Interviewer: How does a binder satisfy a surface that mixes greasy side chains with charges and exposed backbone? That is the problem for this nanobody against LolB, an outer-membrane lipoprotein of Francisella tularensis subsp. holarctica.

The target is: CATTQTNVTAITTKTVFNQETTYHNLLKLKKWQANGFIGIIYDNQAESANYTYLQDGDNFSIKLYGPLGIGSIEIKGDTNSVSLANSKGQKLTAKDAKTLMLEQLGWYVPVEGLKYWIKAIAIPNIRQTSELNTNNLLSKLSQNGWSISYSNYQLVDSKYPLPTKIRMSRDNLTLKIVIKSWQI

The starting binder is: QVQLQESGGGLVQPGGSLRLSCAASGRTGFVLAMGWFRQAPGKGREFVASIRRIRGTTDYTDSVKGRFTISRDNAKNTMYLQMNNLKPEDTATYYCARAFFGLFLDDEDEYDHWGQGTQVTVSS

This is the structural model for those sequences.
Amino acid sequence: CATTQTNVTAITTKTVFNQETTYHNLLKLKKWQANGFIGIIYDNQAESANYTYLQDGDNFSIKLYGPLGIGSIEIKGDTNSVSLANSKGQKLTAKDAKTLMLEQLGWYVPVEGLKYWIKAIAIPNIRQTSELNTNNLLSKLSQNGWSISYSNYQLVDSKYPLPTKIRMSRDNLTLKIVIKSWQI
Amino acid sequence: QVQLQESGGGLVQPGGSLRLSCAASGRTGFVLAMGWFRQAPGKGREFVASIRRIRGTTDYTDSVKGRFTISRDNAKNTMYLQMNNLKPEDTATYYCARAFFGLFLDDEDEYDHWGQGTQVTVSS
Repeated sequence: CATTQTNVTAITTKTVFNQETTYHNLLKLKKWQANGFIGIIYDNQAESANYTYLQDGDNFSIKLYGPLGIGSIEIKGDTNSVSLANSKGQKLTAKDAKTLMLEQLGWYVPVEGLKYWIKAIAIPNIRQTSELNTNNLLSKLSQNGWSISYSNYQLVDSKYPLPTKIRMSRDNLTLKIVIKSWQI
Repeated sequence: QVQLQESGGGLVQPGGSLRLSCAASGRTGFVLAMGWFRQAPGKGREFVASIRRIRGTTDYTDSVKGRFTISRDNAKNTMYLQMNNLKPEDTATYYCARAFFGLFLDDEDEYDHWGQGTQVTVSS
């Protein structure tokens, strides 16, 4: 049994990152895990959960669970399909991830874009606008109809400047993501 | 830490109405759905109705469709079951339940917290 904690250090106010280097380093990061809390606001109704989000190439798994691990649902998939599974392993699978989540959960996670946006980078080759903070890291990103803001960056493994707080919204859905830890 | 308390049960004649309440107390968290189940003596617990918190989608077992209405008041953290045109077959202990996450809300195993139950008796 191996338990590893990724090295995290503060980013000083004087550090200025190279935007192209940062983008390419984060784009190459294809396998990772993020853990934390997510707040979900839809039609002025709010919910929150703990999460574990694993990405491995095009494969992903987002597990949402309550306090003390009570209740869980896993959103799992790849480029071809997405499934929702409960803690008993019963599942539903579909090619249309957004529709499946809306029908079964009442909200959705934009899984194709989120694998980039959680790392504070834009999806490559798709129109976007952005703002940078004083460290030359993304503070805001607009892409595919989503408005995203980033804050409280930390340097992970002495290489990856990654945010710990993300707010993202589209239409009547807002996701507030807190990242407590990474495994890279 | 969440406690659920049912109220509103009682004795009613066939064709009558009752309104059950389920008040939730204690630490609140993410609550995907709530539901009502019932258990007649000597039988297993069966699904009656469910309601999702976001968008308010409801579902009912076939034998109560058109007669029972589930609703919620999020400000009071209370769920209701309006039961009209009651039949002797509706006689049971009615339980409210909460699912923090649940995919198949007609399955009692999806629910992580349960109330103590309230008796509904429909006399013939």

Designer: All structures and outcomes here are computed predictions, not measurements. Numbering is sequential along each chain, without an antibody scheme. Each mutant carries swaps in the binder and is judged against its parent, the incumbent, meaning the best design so far.

Interviewer: Would tyrosine in place of Phe30, with leucine in place of Phe100, be a gain or a loss?

Designer: Neither, as predicted, so the incumbent stays. Position 30, in the CDR1 loop, gives up target Ile40, Glu47 and Trp107, keeping Ser48. Position 100, in CDR3, gives up target Tyr65 and Pro67, keeping Gly66. Those lost contacts seem dispensable.

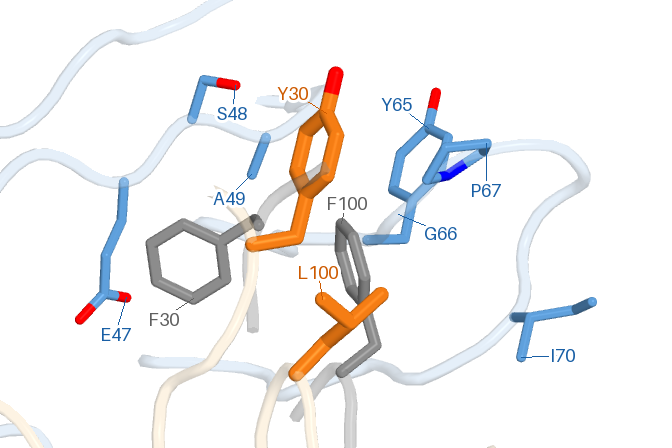
Tyrosine in place of Phe30 and leucine in place of Phe100 near target Ser48 and Gly66, with old side chains gray, new ones orange and target residues blue. Only one of the repeated predictions is pictured each time, with dashes for its possible hydrogen bonds; the discussion ignores those that don't recur across predictions.

Interviewer: Do serine in place of Glu110 and methionine in place of Asp112 make a better binder?

Designer: No, a worse one in prediction. Glu110 hydrogen-bonds to target Asn86, and Asp112 rests against target Ile70. The mutant cannot be placed reliably, so the cause is unclear.

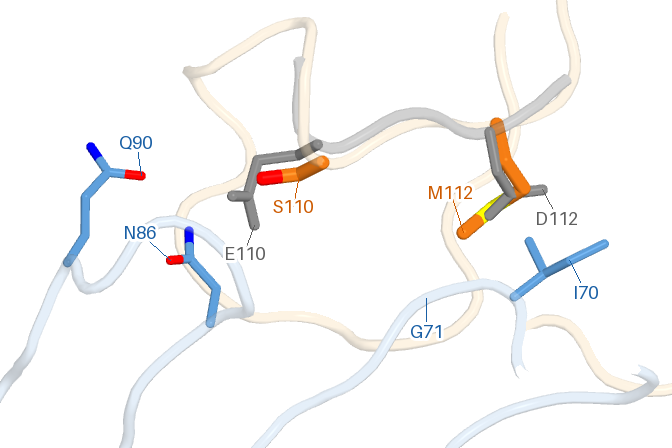
Serine in place of Glu110 and methionine in place of Asp112, with target Ile70 and Asn86.

Interviewer: Would asparagine in place of Leu32, leucine in place of Phe101 and glutamine in place of Asp112 change binding?

Designer: Yes, predicted binding strengthens, and this becomes the incumbent. Position 32 leaves target Leu105 and grazes Glu47. Leu101 keeps the ring's contacts with target Leu64, Tyr65 and Gly71 through Ile73, losing Ala49. Gln112 still meets target Ile70, while binder Ile54 gains target Gln45. No single swap can take the credit.

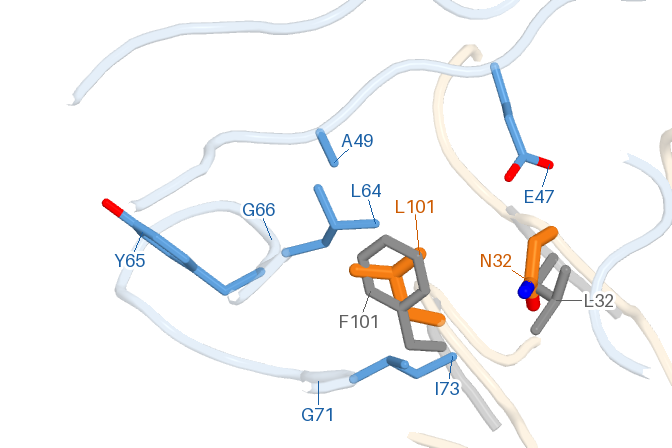
Leucine in place of Phe101 and asparagine in place of Leu32, with target Glu47, Leu64 and Ile73.

Interviewer: Is methionine in place of Arg55, with valine in place of Leu101, a gain or a loss?

Designer: A large predicted loss, with no dependable pose. Arg55, in CDR2, lies against target Tyr42 and Gly106. Valine may be too short for leucine's hydrophobic patch, but either swap could be responsible.

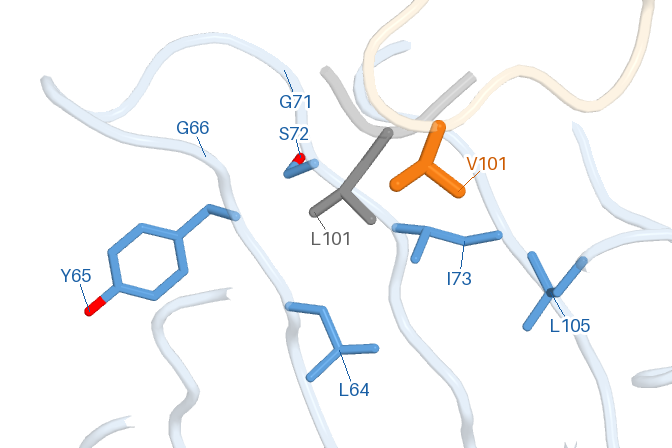
Valine in place of Leu101, with target Leu64, Tyr65 and Ile73.

Interviewer: Do alanine in place of Gly29 and glutamate in place of Leu103 improve the binder?

Designer: No, it is predicted to be far worse, and its placement is uncertain. Gly29 has no consistent contact, while Leu103 touches target Leu84, Ala85, Asn86 and Gln104. Burying a charge there is plausibly costly.

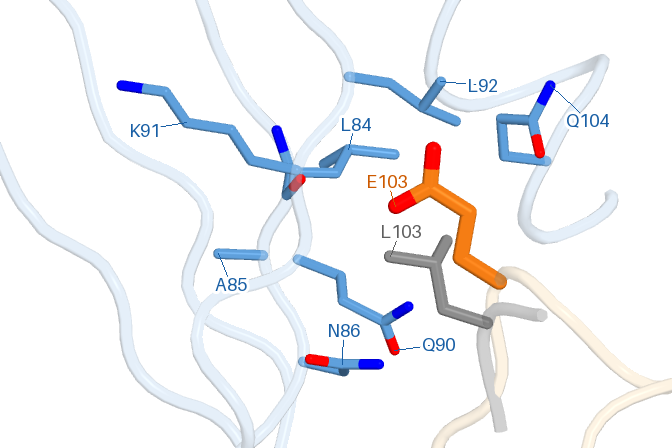
Glutamate in place of Leu103, overlaid on the earlier pose, with target Leu84 and Ala85.

Interviewer: Would serine in place of both Phe30 and Asp107 alter binding?

Designer: Yes, modelled binding is far stronger, and both swaps carry forward. Ser30 hydrogen-bonds to target Ser48, where the ring leaned on Ser48 and Pro67. Position 107 loses its salt bridge to target Lys88, and binder Glu110 loses packing against target Asn86. The new hydrogen bond may explain the gain, but it isn't isolated.

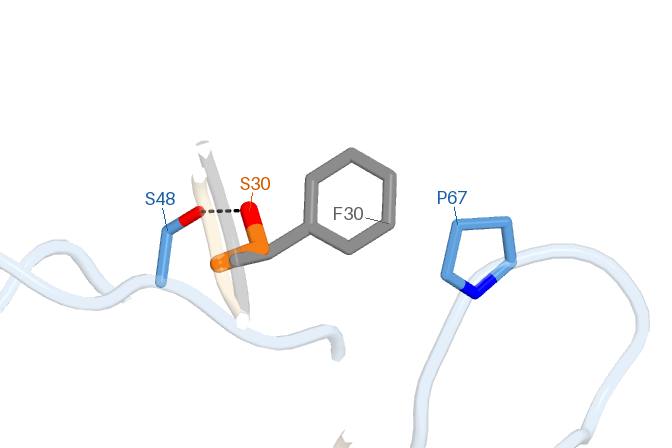
Serine in place of Phe30, with target Ser48 and Pro67.

Interviewer: Would serine in place of Arg52 and lysine in place of Gly102 help or hurt?

Designer: They hurt greatly in prediction, leaving no trustworthy pose. Arg52 bonds to the backbone of target Gln104 and touches Leu105; Gly102 skims target Ile73. Serine may lack the reach, and lysine may lack room.

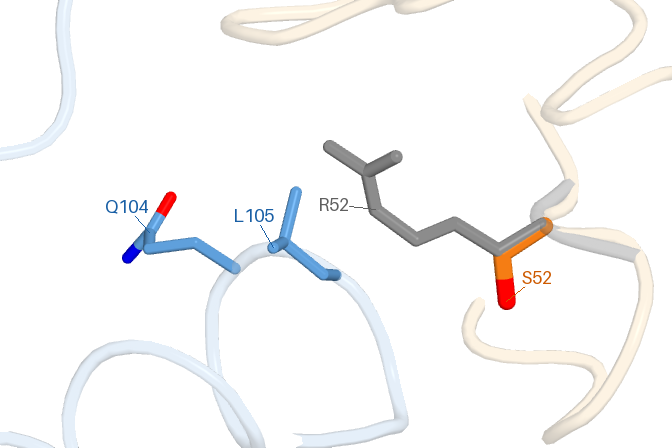
Serine in place of Arg52, overlaid on the earlier pose, with target Gln104 and Leu105.

Interviewer: Do glutamate in place of Gly29 and arginine in place of Thr57 make a better binder?

Designer: Yes, by prediction, and it becomes the incumbent. Neither old residue has a steady partner. Now Glu29 pairs backbone to backbone with target Ser48, Arg57 bonds to the backbone of target Glu103, and binder Ile54 gains target Ala46. Glutamate might act through loop shape, since its bonds use backbone atoms.

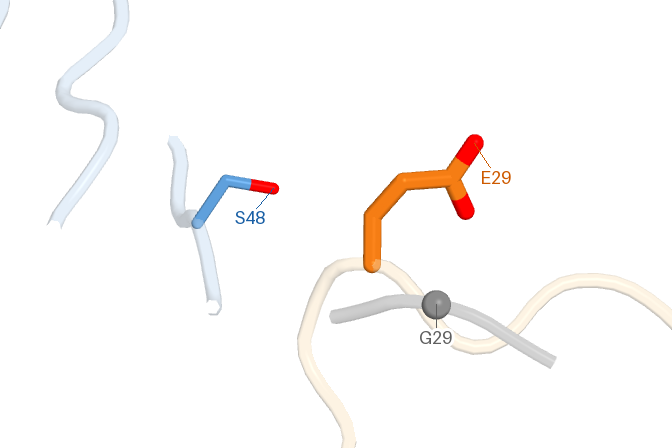
Glutamate in place of Gly29, with target Ser48.

Interviewer: Would valine in place of Ile54 and glycine in place of Arg55 change binding?

Designer: Yes, it is computed to be far weaker. The smaller valine loses target Ile40, Ala46 and Gly106. Glycine abandons arginine's packing against target Tyr42 and Gly106 and the hydrogen bond to Gln45. This patch appears to need filling.

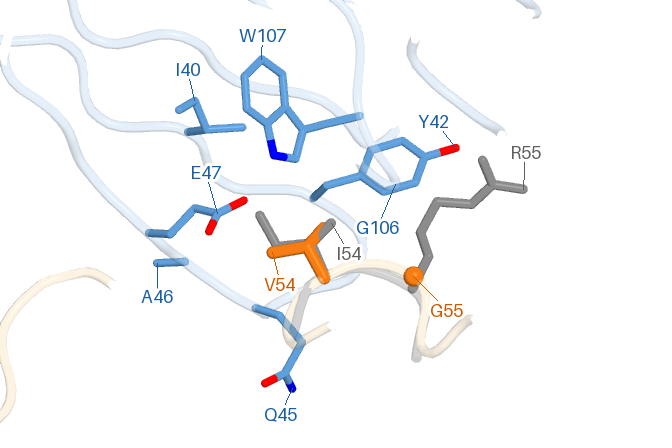
Valine in place of Ile54 and glycine in place of Arg55, with target Ile40, Tyr42 and Trp107.

Interviewer: Gain or loss for glycine in place of Arg52, tyrosine in place of Phe100 and glutamine in place of Leu103?

Designer: A large predicted loss. Glycine drops the bond to target Gln104, position 100 shifts from target Ile70 to Gly66 and Pro67, and polar Gln103 only brushes target Leu84, Ala85 and their neighbours. A new salt bridge from binder Arg53 to target Glu47 doesn't compensate.

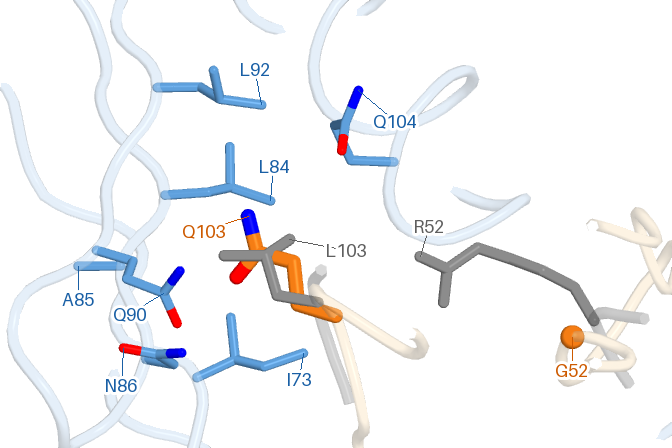
Glutamine in place of Leu103 and glycine in place of Arg52, with target Leu84 and Gln104.

Interviewer: Is the binder better with leucine in place of Ser30, glycine in place of Arg55 and phenylalanine in place of Leu101?

Designer: No, far worse, as modelled. Leu30 lies along target Glu47 through Ala49 without serine's hydrogen bond, and Gly55 again loses arginine's contacts. Phe101 keeps most of leucine's partners, so the other swaps look likelier causes.

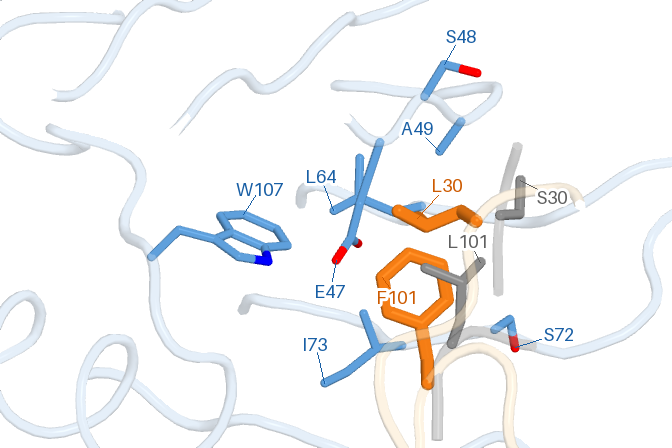
Phenylalanine in place of Leu101 and leucine in place of Ser30, with target Ser48, Leu64 and Ile73.

Interviewer: Would tyrosine in place of both Leu103 and Phe104 affect binding?

Designer: Yes, expected binding is far weaker. Tyr103 adds contacts, including hydrogen bonds to the backbone of target Leu84 and Gln90. Tyr104 keeps target Gln90 but loses Asn86, Lys91 and Leu92. Perhaps the bulkier residue at 103 displaces its neighbour.

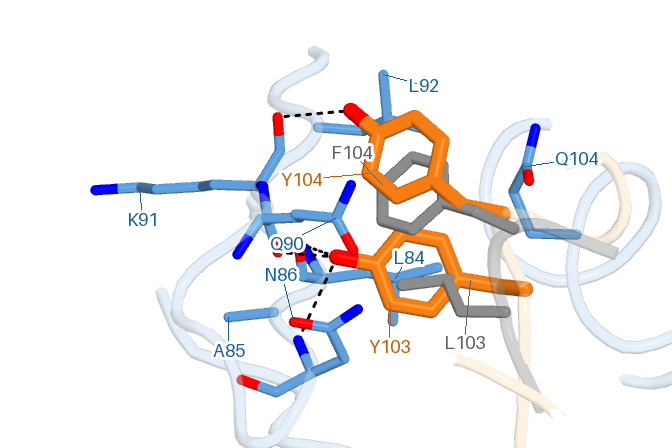
Tyrosine in place of Leu103 and Phe104, with target Leu84, Gln90 and Leu92.

Interviewer: Would leucine in place of Arg52, methionine in place of Ile54 and serine in place of Leu101 be a gain or a loss?

Designer: A large computed loss. Leu52 touches target Leu105 but loses the Gln104 bond, and small, polar Ser101 lets go of target Leu64 and Tyr65, merely grazing Ser72, Ile73 and Asn86. Met54 retains isoleucine's partners, making it less suspect.

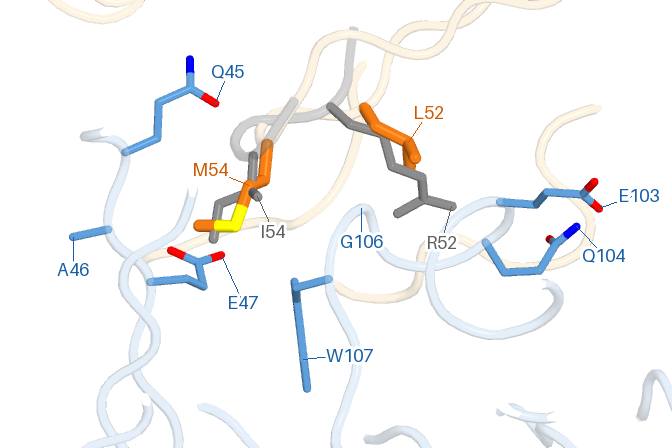
Methionine in place of Ile54 and leucine in place of Arg52, with target Gln104 and Trp107.

Interviewer: Do aspartate in place of Ser30 and isoleucine in place of Gly102 improve things?

Designer: No, the prediction is far worse, with no settled pose. Aspartate might upset serine's bond to target Ser48, or isoleucine might crowd target Ile73, which glycine only skims.

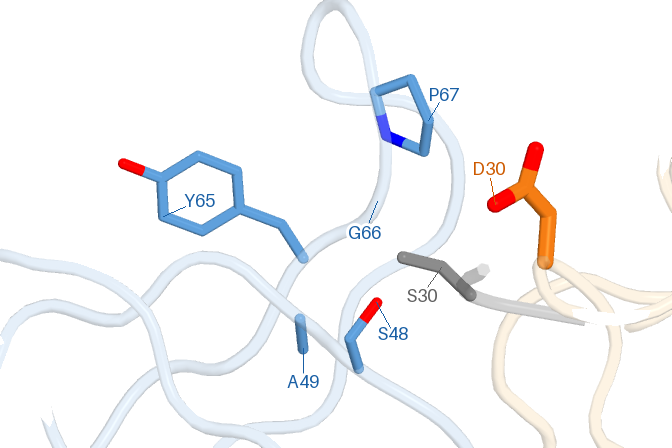
Aspartate in place of Ser30, with target Ser48 and Ala49.

Interviewer: Would alanine in place of Ser30 and valine in place of Phe100 change binding?

Designer: Essentially no, as predicted, and the incumbent stays. Ala30 lacks serine's hydroxyl but takes over binder Glu29's backbone pairing with target Ser48. Valine meets target Ile70 as phenylalanine does. Neither hydroxyl nor ring seems essential.

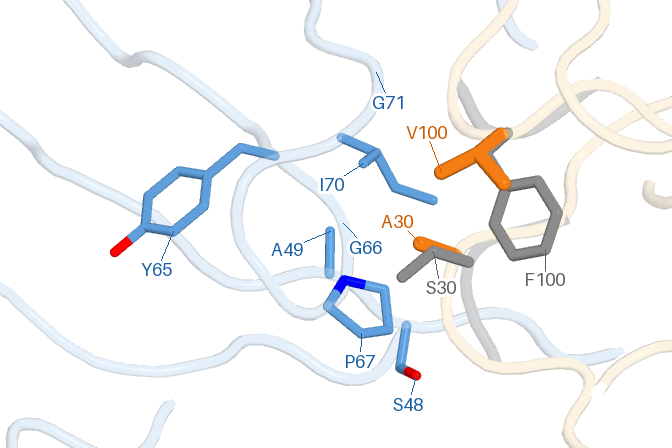
Alanine in place of Ser30 and valine in place of Phe100, with target Ser48 and Ile70.

Interviewer: Is isoleucine in place of Gln112, with valine in place of His113, a gain or a loss?

Designer: A predicted loss. Position 112 keeps target Ile70, but 113 loses its faint touch there. Binder Phe100 also leaves that residue, and binder Ser30 loses its bond to target Ser48, suggesting an indirect effect.

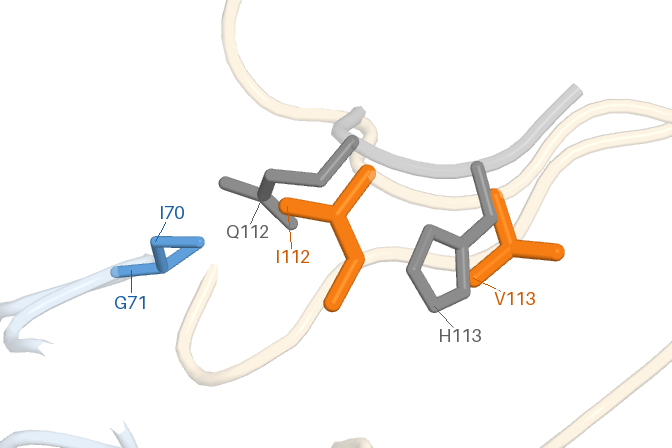
Isoleucine in place of Gln112 and valine in place of His113, with target Ile70 and Gly71.

Interviewer: Do leucine in place of Arg53 and phenylalanine in place of Gln112 make a better binder?

Designer: No, a worse one, as modelled. Position 53 trades a bond to target Ala46's backbone for a glancing touch on Gln45, while 112 still meets target Ile70. Binder Glu29 and Arg55 each lose a backbone hydrogen bond, which may contribute.

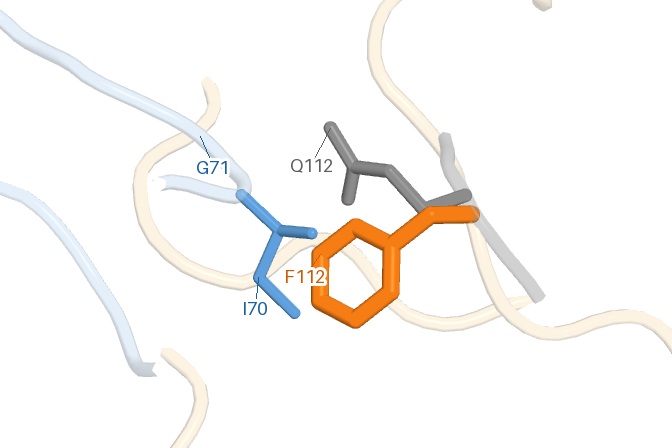
Phenylalanine in place of Gln112, with target Ile70 and Gly71.

Interviewer: Which design is best overall?

Designer: The one carrying Glu29, Ser30, Asn32, Arg57, Leu101, Ser107 and Gln112. It is predicted to bind far better than the start, with a confidently modelled interface.

Its sequence is: QVQLQESGGGLVQPGGSLRLSCAASGRTESVNAMGWFRQAPGKGREFVASIRRIRGRTDYTDSVKGRFTISRDNAKNTMYLQMNNLKPEDTATYYCARAFLGLFLDSEDEYQHWGQGTQVTVSS

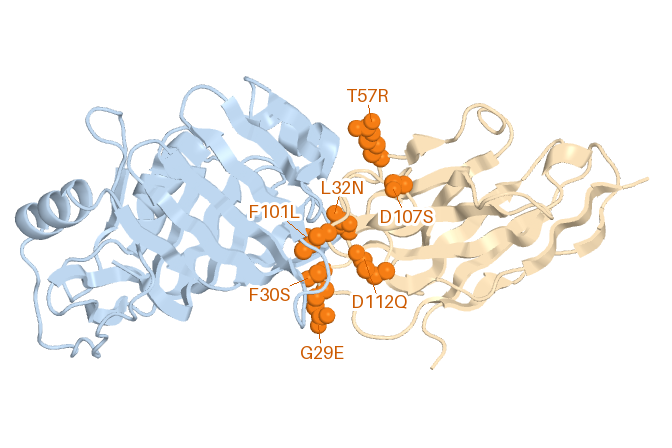
The whole final complex, target pale blue and binder pale orange, with side chains that differ from the start as orange spheres.

Interviewer: What does this target want from a binder?

Designer: The predictions favor fitted hydrophobic side chains combined with hydrogen bonds to target backbone, though grouped swaps make each preference an inference. Binder Ile54 and Arg55 cover the patch around target Tyr42. Binder Leu101 sits against target Leu64 and Ile73, binder Leu103 against target Leu84, and binder Phe104 against target Leu92.

For hydrogen bonding, they favor long arginines at binder positions 52, 53 and 57, reaching the backbone of target Gln104, Ala46 and Glu103 respectively. Beside target Ser48, they favor binder Glu29 and a small, uncharged residue at 30. Position 100 is more forgiving.

They argue against shortening binder residues 52 through 55, making 101 or 103 polar, enlarging Gly102, putting tyrosines at 103 and 104 together, or making 112 hydrophobic.